The target was methylated-DNA--protein-cysteine methyltransferase from Bacillaceae.

Target sequence: MRFGRGELDMEKHVVYYESPIGWLQIIGTNEGIERIDVVERGRDQNEKVAEPLMQSLEELEQYFQKKRTSFSMPLKLVGTPFQLRVWEALQTIPYGQTVSYADIAKQIGQPKAVRAVGNAVGNNPITIVVPCHRVVRTGGGLGGYAWGTERKKWLLTHETR

Starting minibinder sequence: SLTAKERRRQFIRDAIVELKQLPKEERRAELRRRMKRFREENRGLPSPEDFYLASRVIMRALGI

Modelled complex:
């Protein structure tokens, strides 16, 4: 049994969302969303759900209904200083647009670090909301996506219509 | 007093937790009953968009 101040604030909460690209597992606290992954099945959730998780469900529903093009849920990103710079740069890519890995490397002031940028993009903890799917290869190749290139294509096509 | 957004979120939160206690085949019918009660208790104040959003979120969270 857990006691003490702010038990909801200290405890991670999990909700699931059945999306067009599969089940999303959303993890966070009262401070913000920490992770969104694609998973095979929805599962049982905590009995209580922190406000950022409620907000994430509503905003994702609006996004998939084409009624929202940007997210306002609070995020709690944890990573190396380099990862944080990359993930912050990803959040500047507008809905419906793409940039290259080299563009991101330039944007963070490290134009020669394209391979390292690719690794950081692939390690994005919060899919869709931190829009790693909007980063593509120079010359038009799609590049990778942690959850598969078919899902990446789906998201990019979704954002064009 | 709670705002429309806070009422919507409380309703969603309660429904997700409580509908999981029912057999899956009963969840949609119970959701419809809860949505009707929510509308009646709020006397049309929530916009149609608020009702639609609440219903969709609950279904997505429960896979129904």
């Amino acid at each position: 049994m857990r006691f003490g101040r702010g038990e909801l604030d200290m405890e991670k909460h999990v909700v699931y969302y059945e999306s067009p690209i599969g089940w999303l597992q959303i993890i966070g606290t009262n401070e913000g969303i920490e992770r969104i992954d694609v998973v095979e099945r929805g599962r049982d959730q905590n009995e209580k759900v922190a406000e950022p998780l409620m907000q994430s469900l509503e905003e994702l529903e609006q996004y998939f209904q084409k009624k929202r093009t940007s997210f306002s849920m609070p995020l709690k990103l944890v990573g190396t200083p380099f990862q944080l710079r990359v993930w912050e740069a990803l959040q500047t890519i507008p809905y419906g647009q793409t940039v290259s890995y080299a563009d991101i490397a330039k944007q963070i002031g490290q134009p020669k670090a394209v391979r390292a940028v690719g690794n950081a993009v692939g390690n994005n903890p919060i899919t869709i909301v931190v829009p790693c799917h909007r980063v593509v290869r120079t010359g038009g190749g799609l590049g990778g996506y942690a959850w598969g290139t078919e899902r990446k294509k789906w998201l990019l096509t979704h954002e064009t219509r | 007093s709670l705002t429309a957004k806070e009422r919507r979120r409380q309703f969603i939160r309660d429904a997700i937790v409580e509908l999981k206690q029912l057999p899956k085949e009963e969840r949609r019918a119970e959701l419809r009953r809860r949505m009707k009660r929510f509308r009646e208790e709020n006397r049309g104040l929530p916009s149609p968009e608020d009702f639609y959003l609440a219903s969709r979120v609950i279904m997505r969270a429960l896979g129904i």

All structures and binding outcomes below were predicted from a modelled interface, and none was measured.

## Mutant 1

The predicted verdict on p.Arg13His/p.Arg56Tyr/p.Arg60Ser was much weaker binding than that of the starting design, which remained the parent sequence. In binder helix 1, Arg13 had paired with target Glu51, hydrogen-bonded to the Val49 backbone and rested on Met54. In helix 3, Arg56 had paired with target Glu61, while Arg60 lay against Tyr17 and shared a backbone hydrogen bond with Glu18. The mutant could not be placed reliably, perhaps because an acidic surface lost three positive partners at once.

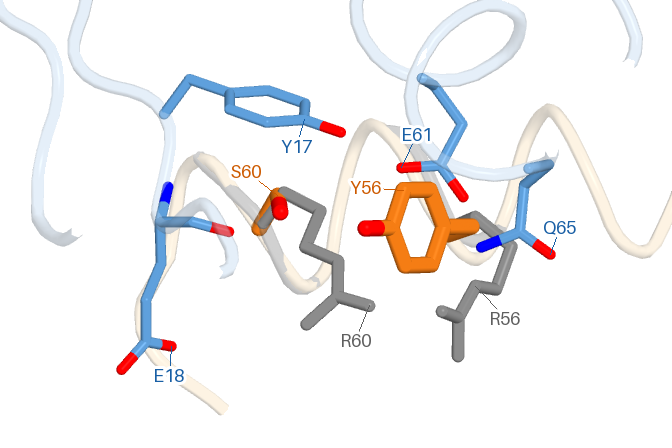
Binder p.Arg60Ser and p.Arg56Tyr laid onto the parent pose near target Tyr17, Glu18, Glu61 and Gln65, with old side chains gray, new ones orange and target residues blue. Here and below, any dashes link polar atoms that lie close in one sampled model; the text counts only contacts that most of the models share.

## Mutant 2

The p.Tyr52Asp variant was predicted to be an improved binder and became the parent sequence. Tyr52, in helix 3, had made no lasting contact. Aspartate just grazed target Lys67, and binder Arg56 gained packing against target Gln65. A smaller, polar residue probably suited this edge of the interface better than an aromatic ring.

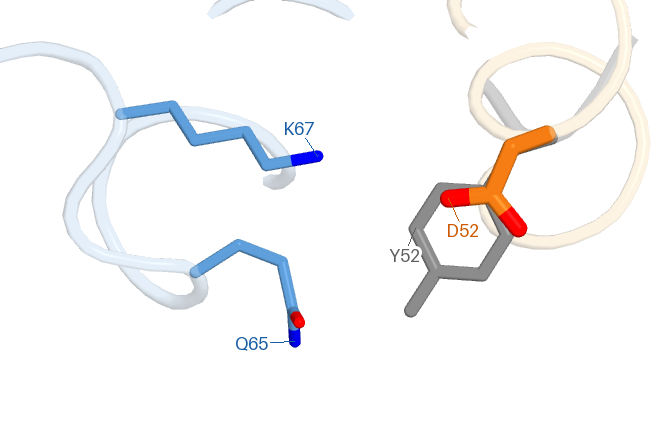
Binder p.Tyr52Asp beside target Gln65 and Lys67.

## Mutant 3

With p.Lys20Ala in place, the target was predicted to be engaged better than by the parent sequence, and the replacement was kept. Alanine, in helix 1, gave up the lysine's hydrogen bond to the target Arg43 backbone but still touched Asp44. Binder Arg13 gained packing against target Lys48, as did Ile16 against target Gln45, and binder Arg27 formed a salt bridge with Asp44. Shortening one side chain may have let its neighbours settle closer.

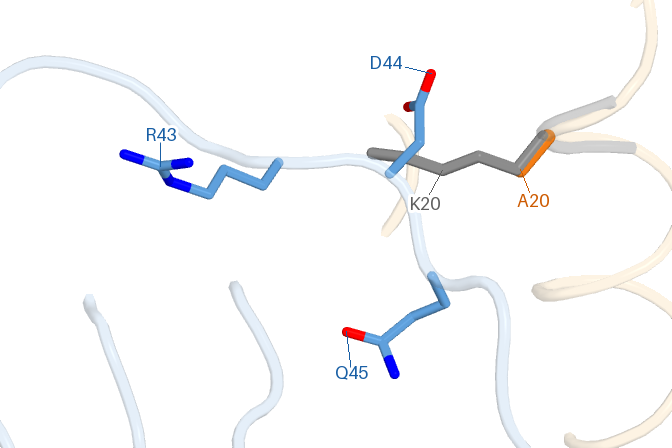
Binder p.Lys20Ala beside target Arg43, Asp44 and Gln45.

## Mutant 4

The p.Arg60Phe variant was expected to bind far less tightly than the parent sequence. Binder Arg60 by then had a salt bridge to target Glu61 alongside its Tyr17 and Glu18 contacts, and the mutant had no dependable binding mode. Phenylalanine offers a carboxylate neither charge nor a hydrogen bond donor, a plausible reason for the loss.

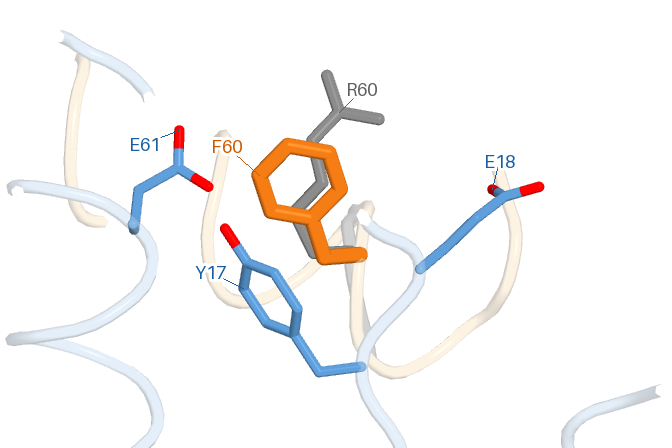
Binder p.Arg60Phe laid onto the parent pose near target Tyr17, Glu18 and Glu61.

## Mutant 5

For p.Ile16Lys/p.Arg27Lys/p.Val57Met, the computed verdict was greatly worsened binding. In the parent sequence, Ile16 touched target Gln45, Arg27 in helix 2 paired with target Asp44, and Val57 in helix 3 nestled against Leu57, Glu58 and Glu61 of the target helix. No convincing complex emerged. Methionine may have been too long for the valine's site, although either lysine could also have contributed.

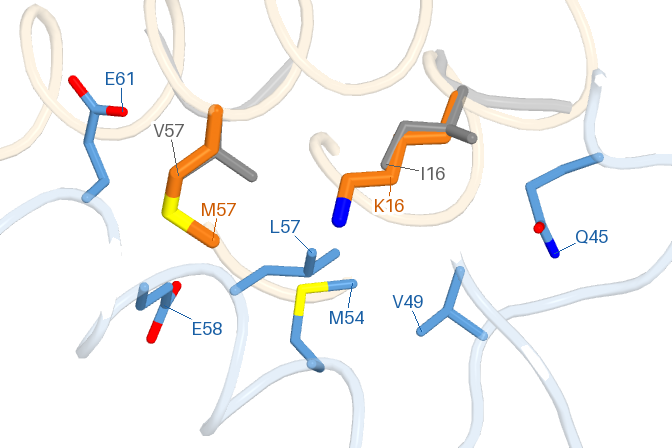
Binder p.Val57Met and p.Ile16Lys laid onto the parent pose near target Gln45, Leu57, Glu58 and Glu61.

## Mutant 6

The p.Val57Tyr variant was modelled as a severely impaired binder relative to the parent sequence. Exchanging only the valine that met target Leu57, Glu58 and Glu61 was enough to leave the binder's placement uncertain. The closely apposed helices probably had no room for a large ring.

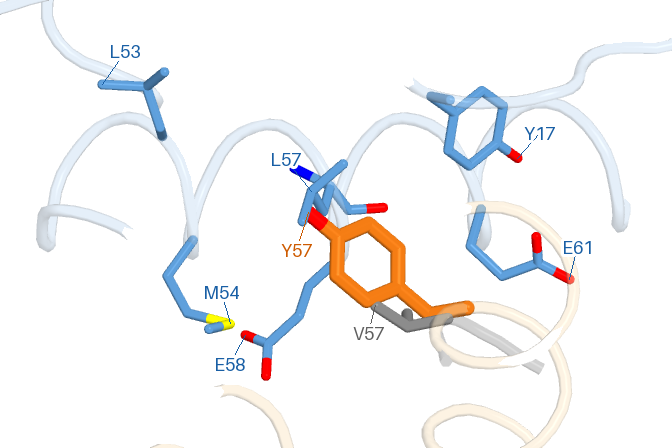
Binder p.Val57Tyr laid onto the parent pose near target Tyr17, Met54, Leu57, Glu58 and Glu61.

## Mutant 7

With p.Arg13Asn/p.Glu49Asp/p.Leu62Lys, predicted engagement was about as good as with the parent sequence, which was retained. Asn13 lost the salt bridge to target Glu51 but preserved the Val49 backbone bond and the packing against Lys48, Val49 and Met54. In helix 3, two marginal positions acquired salt bridges, Asp49 to target Lys67 and Lys62 to target Asp44, with Lys62 also bonding to the target Gln45 backbone. These gains may have offset the loss.

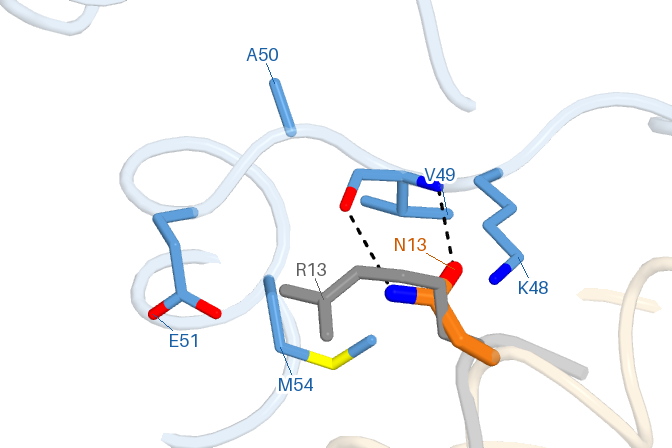
Binder p.Arg13Asn beside target Lys48, Val49, Glu51 and Met54.

## Mutant 8

The p.Asp14Trp/p.Val17Arg/p.Arg60Asn variant was expected to bind much less tightly than the parent sequence. In helix 1, Asp14 had paired with target Lys48 and Val17 had touched target Glu47. Neither successor held a contact, and binder Arg13 also lost Lys48. Asn60 kept the contacts with target Tyr17 and Glu18 and met Glu61 through a hydrogen bond instead of a salt bridge. This pointed toward helix 1 as the cause, without isolating it.

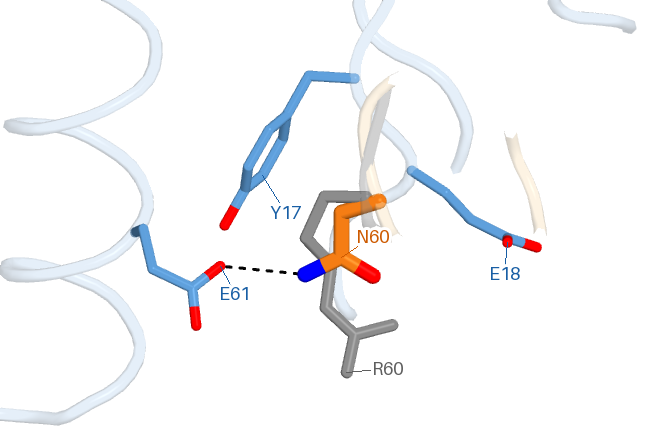
Binder p.Arg60Asn beside target Tyr17, Glu18 and Glu61.

## Mutant 9

The predicted verdict on p.Arg13Val/p.Arg27His/p.Leu62Tyr was binding far below that of the parent sequence. Val13 kept only target Met54, having no polar side chain for Glu51 or the Val49 backbone. Binder His27 and Ala20 both lost hold of target Asp44. New packing of Tyr62 against target Gln45 and a salt bridge from Arg56 to target Glu61 apparently could not make up for the loosened grip on the target loop.

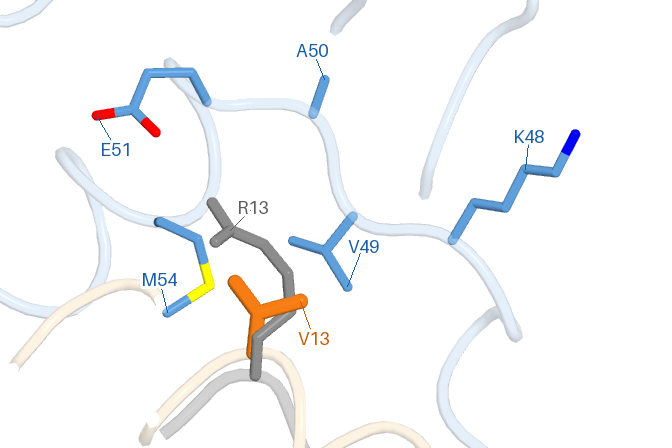
Binder p.Arg13Val beside target Lys48, Val49, Glu51 and Met54.

## Mutant 10

The p.Asp52Glu variant was predicted to be an equivalent binder and was not carried forward. The longer acid lost the aspartate's glancing contact with target Lys67, suggesting that this contact had contributed little.

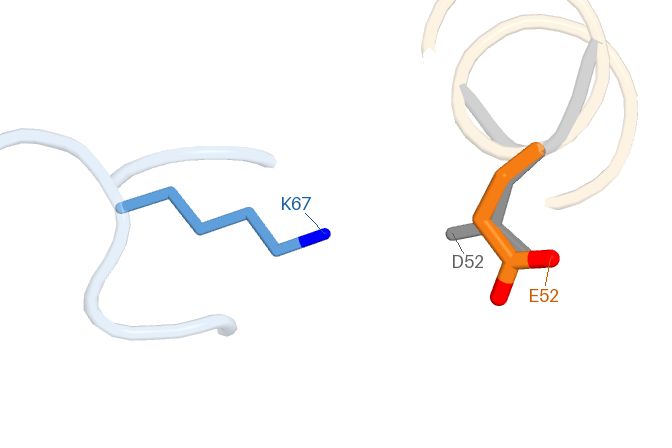
Binder p.Asp52Glu beside target Lys67.

## Mutant 11

With p.Arg13Lys/p.Asp14Glu/p.Arg60Glu in place, modelled engagement was far worse than with the parent sequence. No trustworthy arrangement was found. Glu60 would have set a negative charge beside target Glu61, the arginine's former partner, so repulsion was a likely factor. The other replacements conserved charge, but their altered reach could have disturbed the bonds to target Lys48, Val49 and Glu51.

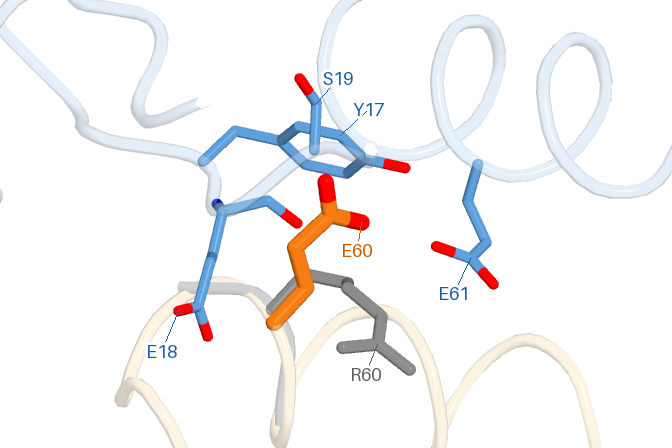
Binder p.Arg60Glu laid onto the parent pose near target Tyr17, Glu18 and Glu61.

## Mutant 12

The p.Asp52Gln variant was expected to bind about as well as the parent sequence, which stayed unchanged. Glutamine lacked both the charge and the faint contact with target Lys67. Since aspartate, glutamate and glutamine fared alike, the earlier gain here probably came from removing tyrosine.

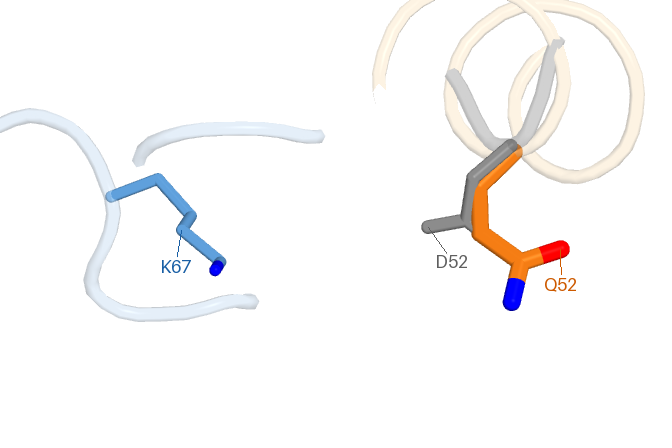
Binder p.Asp52Gln beside target Lys67.

## Mutant 13

For p.Ile12Val, the computed verdict was essentially steady binding, and the parent sequence kept isoleucine. Both branched side chains reached from helix 1 to target Met54, so the extra carbon appeared dispensable.

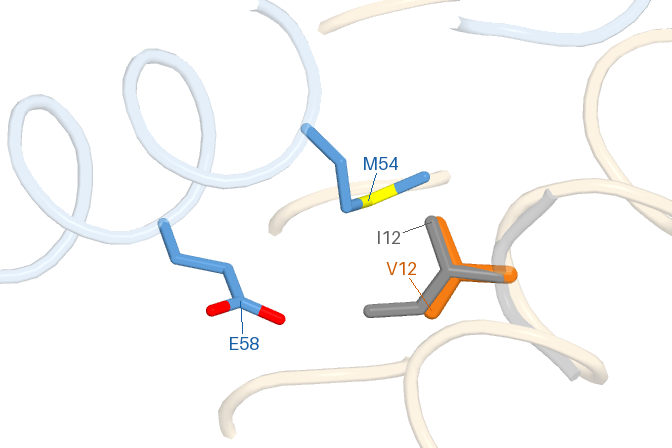
Binder p.Ile12Val beside target Met54 and Glu58.

## Mutant 14

The p.Lys24Arg/p.Pro46Leu/p.Ala61Val variant was predicted to be an improved binder and became the parent sequence. In helix 2, Arg24 formed a salt bridge with target Asp44 that lysine had not made. In helix 3, Ala61 had only brushed target Tyr16 and Trp23, whereas valine sat against the hydrophobic Val15 and Leu57. Binder Asp52 also gained a hydrogen bond to target Gln65, while loop position 46 remained without a stable contact. Both the new ion pair and the fuller packing could have helped, but neither was tested alone.

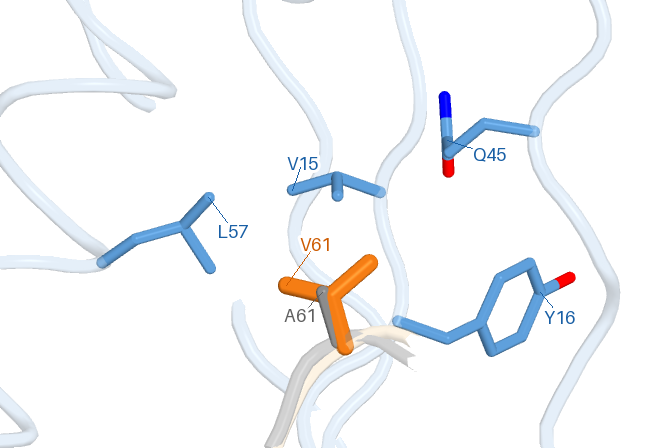
Binder p.Ala61Val beside target Val15, Tyr16, Gln45 and Leu57.

## Mutant 15

With p.Gln10His/p.Ile16Arg/p.Leu53Tyr, the target was predicted to be engaged far worse than by the parent sequence. Binder Gln10 had had no regular partner, Ile16 had touched target Gln45, and Leu53 in helix 3 had lain across target Glu58, Glu61 and Gln62. The mutant's position on the target was unresolved. Crowding by tyrosine or a long, charged side chain at 16 could each have been responsible.

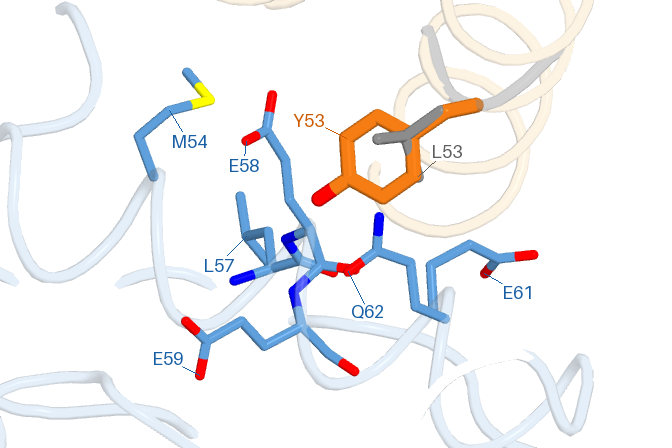
Binder p.Leu53Tyr laid onto the parent pose near target Glu58, Glu61 and Gln62.

## Mutant 16

The p.Gln10Glu/p.Ile16Leu/p.Gln21Lys variant was expected to bind about as tightly as the parent sequence and was not adopted. Leu16 preserved the packing against target Gln45, and helix 1 positions 10 and 21 stayed unengaged, which probably explained their tolerance of charge. Binder Ile12 lost a contact with target Glu58 at no evident cost.

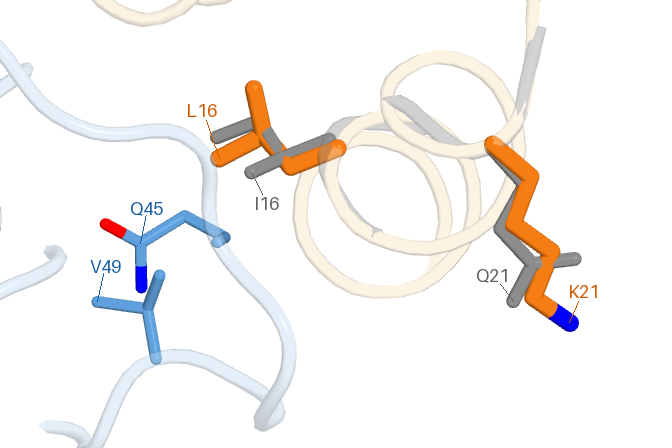
Binder p.Ile16Leu and p.Gln21Lys with target Gln45 and Val49.

## Mutant 17

The predicted verdict on p.Arg60His was roughly unchanged binding, and the parent sequence stood. Histidine kept the packing against target Tyr17 and the Glu18 backbone bond, and exchanged the Glu61 salt bridge for a hydrogen bond. Binder Asp52 lost its bond to target Gln65. The contrast with phenylalanine suggested that a ring was acceptable here if it could hydrogen-bond to Glu61.

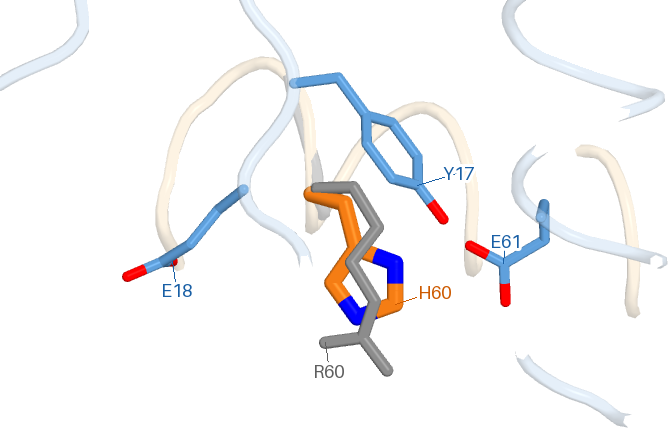
Binder p.Arg60His beside target Tyr17, Glu18 and Glu61.

## What the predictions favored

The best design of the series was mutant 14, predicted to bind far better than the starting design, from which it differed by p.Lys20Ala/p.Lys24Arg/p.Pro46Leu/p.Tyr52Asp/p.Ala61Val.

Final sequence: SLTAKERRRQFIRDAIVELAQLPREERRAELRRRMKRFREENRGLLSPEDFDLASRVIMRVLGI

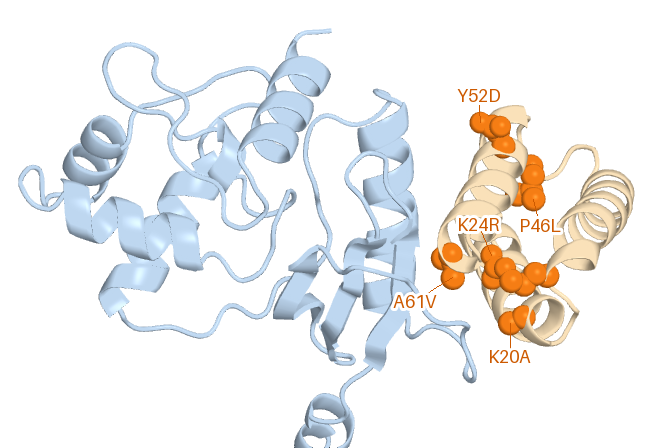
The final complex, with the target pale blue, the binder pale orange and side chains that differ from the start as orange spheres.

Along the target's acidic helix, the predictions favored aliphatic packing bordered by positive charge. Binder Ile12, Leu53, Val57 and Val61 supplied the packing, with valine also accepted at 12. Arg8, Arg9 and Arg13 covered target Glu51 and Glu58, although the first two were never varied. Binder position 60 suited arginine or histidine, each able to rest on target Tyr17 while bonding to Glu61.

Facing the target loop from Asp44 to Val49, the favored binder had a hydrogen bond donor at 13, aspartate at 14, aliphatic residues at 16 and 17, alanine at 20, and arginines at 24 and 27. At the far edge, position 52 accepted aspartate, glutamate or glutamine.

The predictions argued against tyrosine at binder positions 52 and 57 and phenylalanine at 60. Less certainly, because the evidence came from combined replacements, they disfavored tyrosine at 53, methionine at 57, positive charge at 16, an acid at 60, and loss of the salt bridges to target Asp44 and Lys48.